The target is an anti-sigma factor antagonist from Desulfomonile tiedjei, with this sequence: MDSKEESELMEVERMDGVTIVHADERLDASMAPKLKSLIKELAQEQGVKLVLNLQKTRLIDSSGCGELVAALKTVFKNHGDMKIANPTPQANALFQLTRLHRILDIHESLESAVKSFQ

The binder is a nanobody, and its starting sequence is: QVQLQESGGGLVQAGGSLRLSCTTSGLTFDIKRLSWFRQAPGEEREFVGAILVGLDITDYADSVKGRFTISRDNAKNTFYLQMNSLKTEDTAVYYCAASLRSGGRTDERNDYWGQGTQVTVSS

Predicted complex (target, then binder):
Amino acid sequence: MDSKEESELMEVERMDGVTIVHADERLDASMAPKLKSLIKELAQEQGVKLVLNLQKTRLIDSSGCGELVAALKTVFKNHGDMKIANPTPQANALFQLTRLHRILDIHESLESAVKSFQ
Amino acid sequence: QVQLQESGGGLVQAGGSLRLSCTTSGLTFDIKRLSWFRQAPGEEREFVGAILVGLDITDYADSVKGRFTISRDNAKNTFYLQMNSLKTEDTAVYYCAASLRSGGRTDERNDYWGQGTQVTVSS
């Protein structure tokens, strides 16, 4: 409970050594700075294993996509890994149009993303 | 499958430069990270640097930062380690590695490894 209250506006949980961020309904210009701040905080631990769960994310725009790339860079510079889980069909279509599917490690389920850290 | 082959190793004087190449072949579309590691006799394998494919961003071990540069040539399916201002402590077998995952610098997340190429730096 305390860790969820410290995640600013997004729910954060831990599972099997993996940190899971449950993104909200929007990942756009209004939410991108909040995700950036959260990722910077979580990536302070070197080697963080991070999953961004997009199950509830219905709106993603160019600012959101830019933040996904920036988040990956932040995690990479701190020797961690970031994976995407549960993108909606709309998010998947955007990832393909922007070719982000070639950069991001995208999983159809949260379970698959968490297990991939094994 | 993915195959990696290093080349360009050899003997060089301290202060000199050497460029290593790693040619990738096979089903390379899913590679997200390309890395260099090195191992001196009796030592554990050490991370040297990595490049995220697609974004072309790099990260380096502190011991080589400012002296070594990773680059890619997609037309030749090759990535490089340019090593400048070489020191005797850079003497090692250098390995290239490829990962289907974007994060991590440890070898536990590298799915494919090359055979290694010897670099010897003499004083």

Residues are numbered sequentially along each chain, not by an antibody scheme. All structures and binding changes here come from computer evaluation of predicted interfaces, and none is measured.

The site includes a helical stretch of the target bearing Val69, Leu72, Lys73, Phe76 and Lys77. This leads through a loop at His79 and Gly80 into a strand at Asp81. Target residues Arg102 to Asp105 form another part of the surface. At the start, the binder's CDR2 lies along the helix, CDR1 touches Phe76 and the Arg102 to Asp105 segment, and CDR3 runs past His79, Gly80 and Asp81. Each mutant is made from the best design so far, the incumbent, and compared with it.

We begin with S102Y, whose predicted binding is far weaker than that of the starting design. The binder's Ser102, in CDR3, rests against target Leu72 and hydrogen-bonds to Asp81. The tyrosine mutant yields no reliable pose, so there are no new contacts to examine. Possibly the ring cannot be accommodated as the loop sits in this design. The starting design stays.

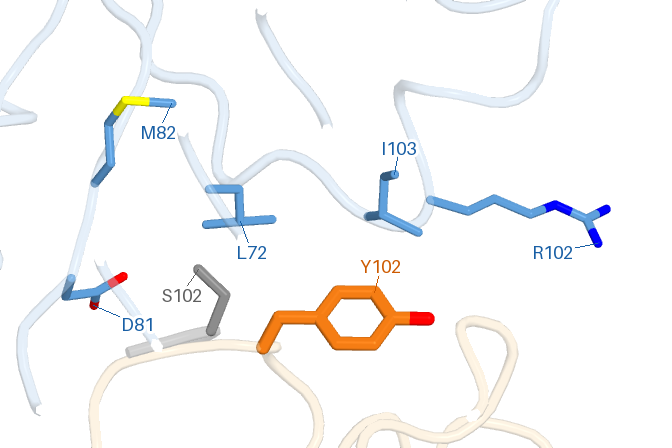
S102Y near target Leu72, Asp81, Met82, Arg102 and Ile103, with the old side chain in gray, the new one in orange and the target's residues in blue. Throughout, dashed lines are the polar contacts of just the one model drawn; only those that persist from model to model count as bonds in the text.

R105S, compared with the incumbent, is predicted to enhance affinity. Arg105 of CDR3 lies against target His79. Serine hydrogen-bonds to that histidine and also touches Phe76. Elsewhere, binder Thr106 gains contact with His79 and Asp59 with Lys77, while Lys32 leaves target Ile103 and Leu104. Binder Arg101 is also no longer close to the like charge of target Lys83. A plausible reading is that the short side chain lets the loop settle closer and relieves some repulsion. R105S is carried forward.

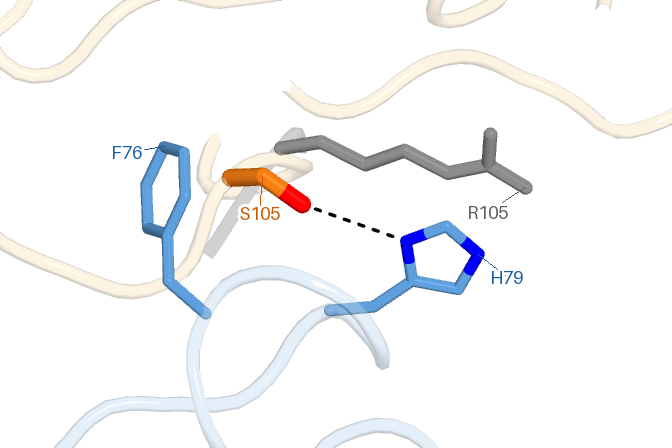
R105S with target Phe76 and His79.

With T106S, the binder is expected to hold the target about as firmly as before. Thr106 of CDR3 sits against target His79, whereas serine, lacking the methyl group, only grazes it. That contact seems to contribute little. The incumbent keeps its threonine.

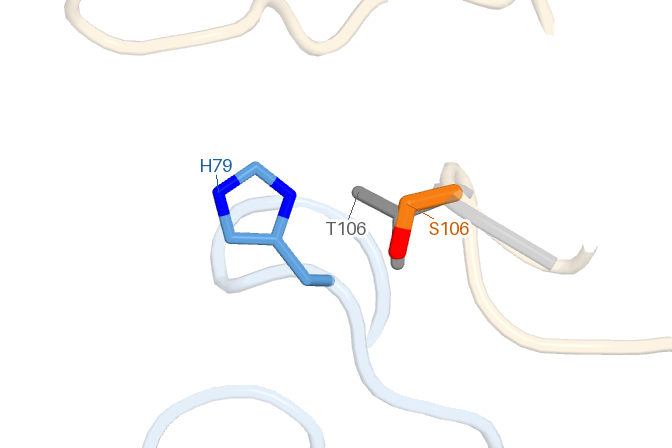
T106S with target His79.

In the S105Y mutant, the modelled interaction is greatly weakened. Ser105 touches target Phe76 and hydrogen-bonds to His79. Tyrosine contacts both residues and hydrogen-bonds to their backbone, while binder Thr106 loses His79. These contacts do not explain so large a drop, especially as that of Thr106 has just proved nearly dispensable. A well-connected side chain is no guarantee of a better design, and Ser105 stays.

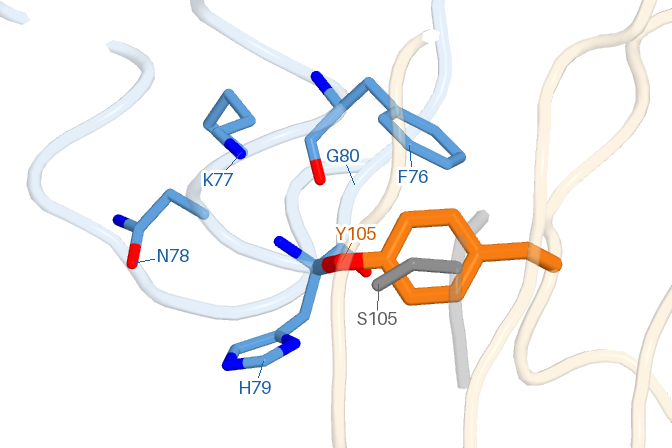
S105Y with target Phe76, Lys77, Asn78, His79 and Gly80.

Relative to the incumbent, S105T sharply weakens the predicted association. Threonine retains a hydroxyl like the one serine offers to target His79 beside Phe76, yet the mutant cannot be placed on the target with confidence. Its extra methyl group branches next to the backbone, where it may crowd the interface or restrict the loop's shape. The mutation is discarded.

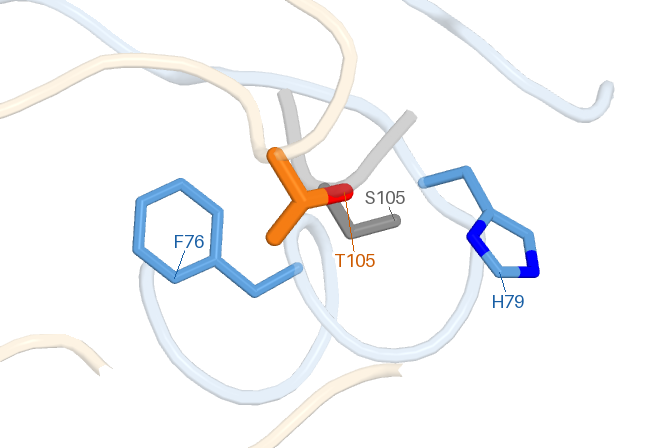
S105T with target Phe76 and His79.

S102Y, now made in the design carrying R105S, brings a predicted improvement over the incumbent. Here Ser102 hydrogen-bonds to target Asp81. Tyrosine instead hydrogen-bonds to the backbone of target Arg102 and lies against Leu104 and Asp105, using both its hydroxyl and its broad ring. Binder Thr58 gains a hydrogen bond to Lys77, while Gly103 loses its backbone bond to Asp81 and Arg109 its bond to the backbone of target Ser116.

The two S102Y mutants differ only at position 105, so the effect of this mutation depends on its background. Perhaps Ser105 lets CDR3 sit in a way that gives the ring room. S102Y joins R105S in the incumbent.

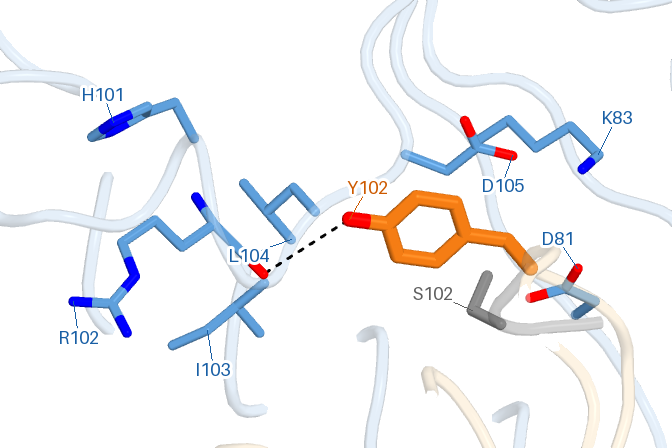
S102Y with target Asp81, Lys83 and His101 through Asp105.

Next comes T58E together with G103M, and the computed binding is much weaker than the incumbent's. Thr58 of CDR2 hydrogen-bonds to target Lys77 through both backbone and side chain, and Gly103 of CDR3 just brushes Phe76 and Asp81. No dependable pose emerges for the mutant. Glutamate might seem a natural partner for lysine, and methionine might crowd a spot that suits glycine, but the two effects cannot be separated. Neither mutation is kept.

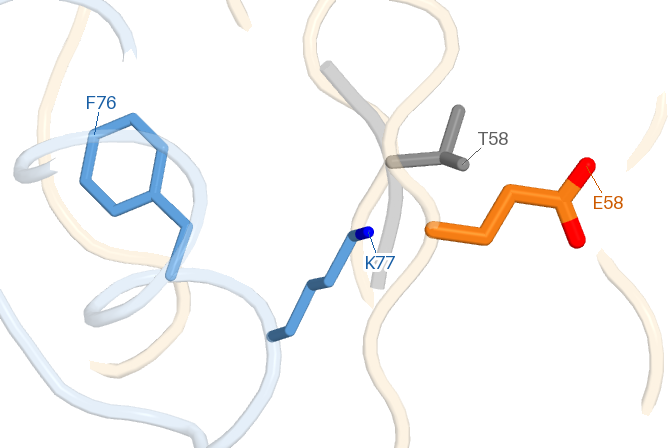
T58E with target Phe76 and Lys77.

I57T is predicted to raise affinity above the incumbent's. Ile57 of CDR2 contacts target Leu72, Lys73, Phe76 and Lys77. Threonine gives up Leu72 and keeps the rest, while binder Leu55 gains Leu72 and Lys73. Thr58 loses its hydrogen bonds to Lys77. A smaller, more polar residue may suit a position between lysines, and it may let Leu55 settle onto the hydrophobic part of the helix. I57T is carried forward.

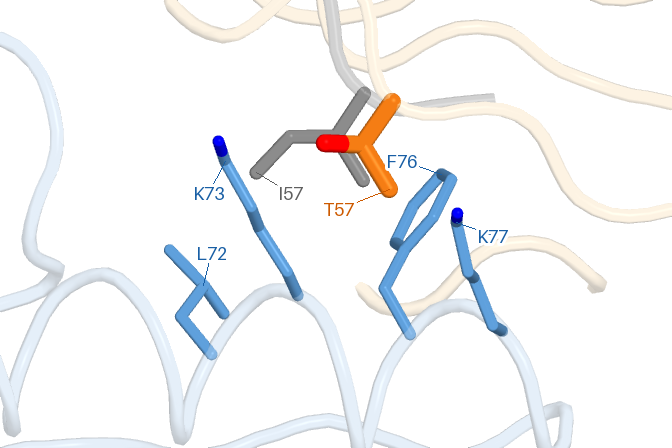
I57T with target Leu72, Lys73, Phe76 and Lys77.

With S105W, the binder is expected to hold the target far less firmly. In this incumbent, Ser105 simply rests against target Phe76. Tryptophan could in principle stack on a phenylalanine, but the mutant has no trustworthy pose. The rigid indole is probably too bulky for this spot, and the incumbent is unchanged.

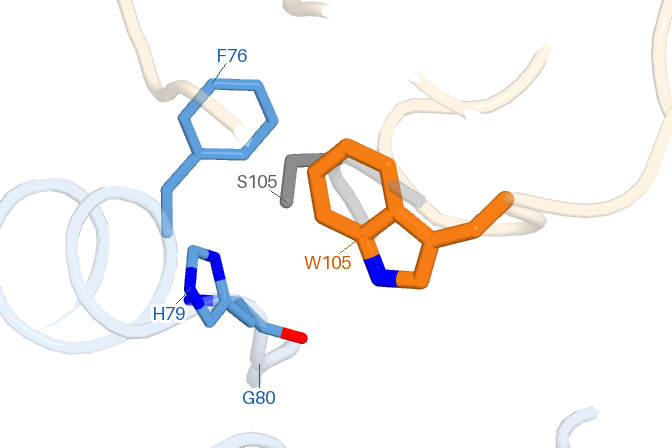
S105W laid onto the earlier design's pose, with target Phe76, His79 and Gly80.

In the mutant combining D30G and G103M, the modelled interaction is weakened. Position 30, in CDR1, makes no consistent target contact as either aspartate or glycine. Gly103 grazes target Phe76 and Asp81, and methionine grazes only Asp81, while binder Thr58 regains its backbone bond to Lys77. The contacts do not account for the decline. G103M has now appeared in two losing pairs, which casts suspicion on it without isolating its effect. Both mutations are dropped.

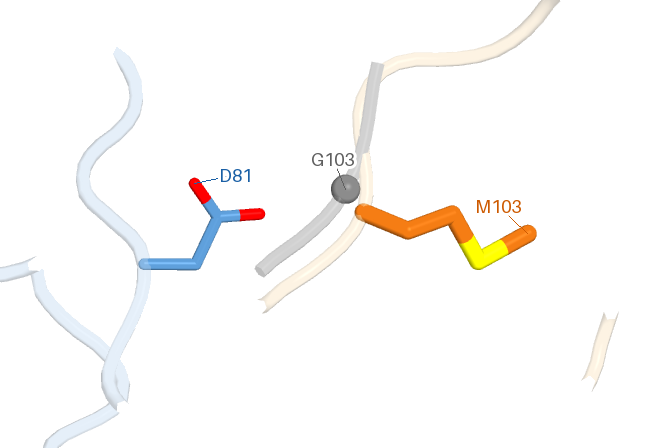
G103M with target Asp81.

Relative to the incumbent, S105D greatly weakens the predicted association. Where serine lies against target Phe76, aspartate gives no convincing pose. Although fairly small, a carboxylate is costly to strip of water, and an aromatic face offers it little compensation. That may be the difficulty here, and serine is retained.

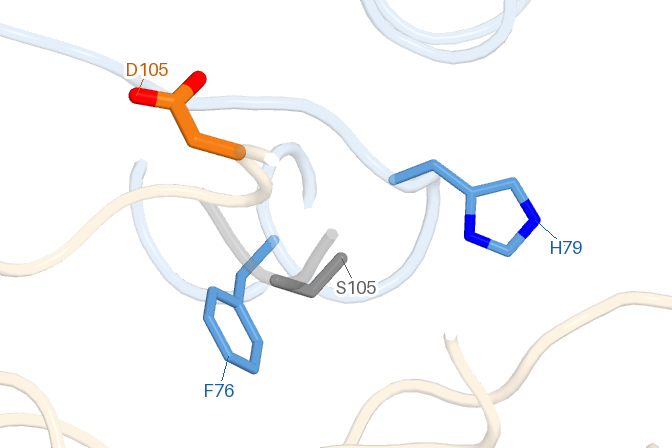
S105D laid onto the earlier design's pose, with target Phe76 and His79.

S105Y, repeated now that Tyr102 and Thr57 are present, shows a steep predicted decline from the incumbent. Serine's contact with target Phe76 gives way this time to a complex that cannot be modelled with confidence. Unlike S102Y, this mutation is not rescued by a new background, which again suggests that a rigid ring fits poorly here. It is discarded.

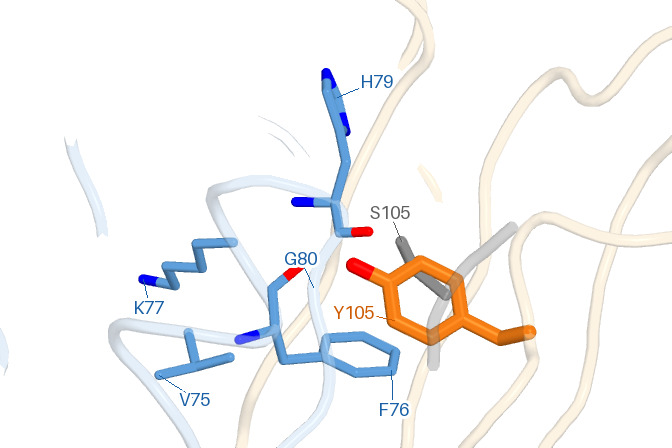
S105Y laid onto the earlier design's pose, with target Val75, Phe76, Lys77, His79 and Gly80.

For L55W combined with Y102L, the computed binding is far weaker than the incumbent's. Leu55 of CDR2 nestles among target Val69, Leu72, Lys73 and Ile103. Binder Tyr102 hydrogen-bonds to the backbone of target Arg102 and covers Ile103, Leu104 and Asp105. The mutant has no reliable pose. Tryptophan may overfill the hydrophobic patch, and leucine cannot make tyrosine's hydroxyl bond, but either change or both could be responsible. The incumbent stands.

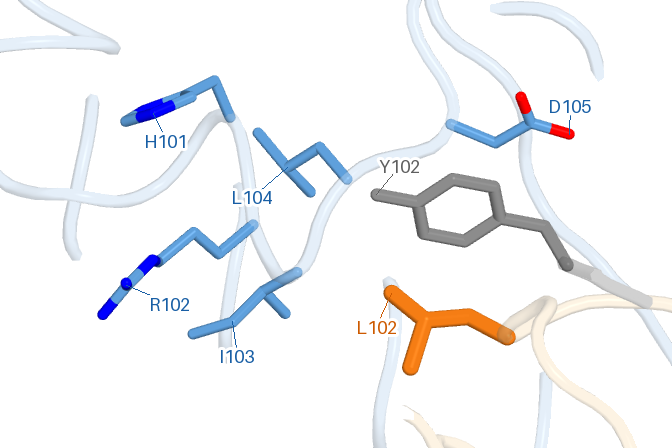
Y102L laid onto the earlier design's pose, with target His101 through Asp105.

R33K together with G104A is predicted to enhance affinity over the incumbent. Arg33 of CDR1 hardly reaches target Phe76, whereas lysine settles against it. Gly104 of CDR3 makes a backbone hydrogen bond to Asp81, and alanine trades this for contact with Gly80. Binder Thr58 also recovers its backbone bond to Lys77. Lysine's slimmer tip may fit better beside the ring, and a target glycine leaves room for a methyl group, but the credit cannot be divided. Both mutations are carried forward.

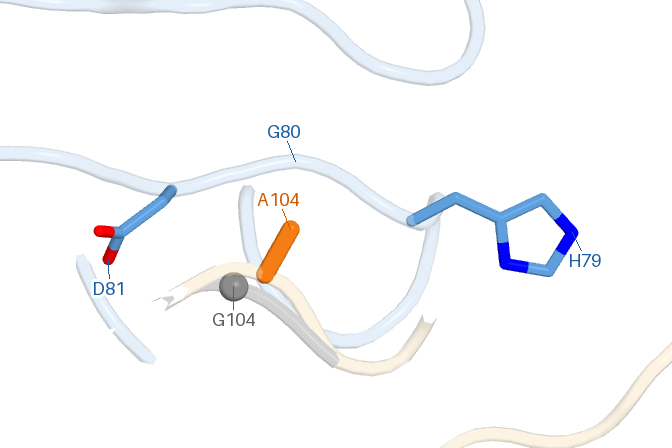
G104A with target His79, Gly80 and Asp81.

With S105D in this new background, the binder is expected to hold the target much less firmly. Serine touches target Phe76, but aspartate makes no lasting contact and the pose shifts. Binder Leu55 loses Leu72. Tyr102 loses Ile103 and its bond to the backbone of target Arg102, instead touching His107 and making a backbone hydrogen bond to Asp105. Binder Ala50 gains Phe76. The shift is consistent with a carboxylate being unwelcome where serine sits, and the mutation is rejected.

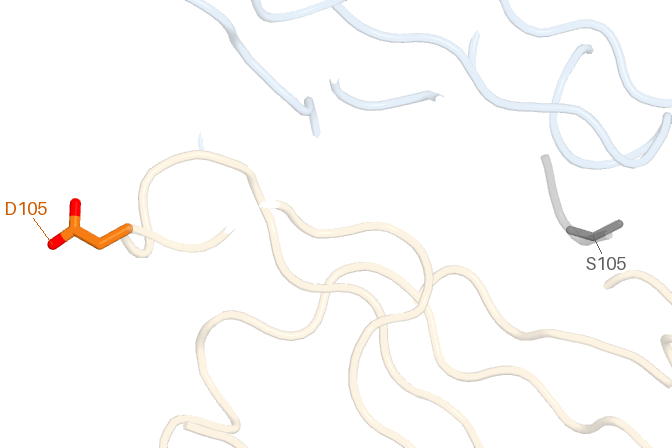
S105D with the old binder laid onto the new pose, where no target residue is close enough to be drawn.

The best design overall carries R33K, I57T, S102Y, G104A and R105S. It is predicted to bind far better than the starting design, with a confidently modelled interface. Its sequence is: QVQLQESGGGLVQAGGSLRLSCTTSGLTFDIKKLSWFRQAPGEEREFVGAILVGLDTTDYADSVKGRFTISRDNAKNTFYLQMNSLKTEDTAVYYCAASLRYGASTDERNDYWGQGTQVTVSS

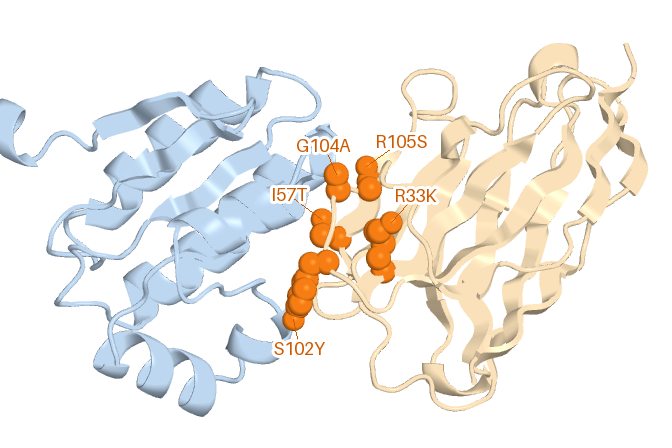
The whole final complex, with the target in pale blue, the binder in pale orange and the side chains that differ from the start as orange spheres.

The predictions favor a binder that surrounds target Phe76, here with Lys33, Leu52, Thr57, Asp59 and Ser105. Leucines at 52 and 55 supply hydrophobic contact with the helix, Leu55 reaching Val69, Leu72 and Ile103. Beside Lys73, threonine is preferred to isoleucine at 57. Hydrogen bonds run from the Thr58 backbone to Lys77 and from Asp59 to His79, and in the final model also from framework Asp62 to Gln46 and from Arg109 to the backbone of Gln118.

In CDR3, the predictions favor tyrosine at 102, bonded to the backbone of target Arg102 and lying across Ile103 to Asp105, but only once serine has replaced arginine at 105. That position is the most demanding one tested. Small, unbranched, neutral serine does best, flexible arginine less well, and aromatic rings, branched threonine and acidic aspartate should be avoided. Position 106 accepts threonine or serine. Alanine at 104 and lysine at 33 are supported as a pair, while the combinations containing Met103, and Trp55 with Leu102, are disfavored. Around Phe76 and His79, the predictions reward close fit over added bulk.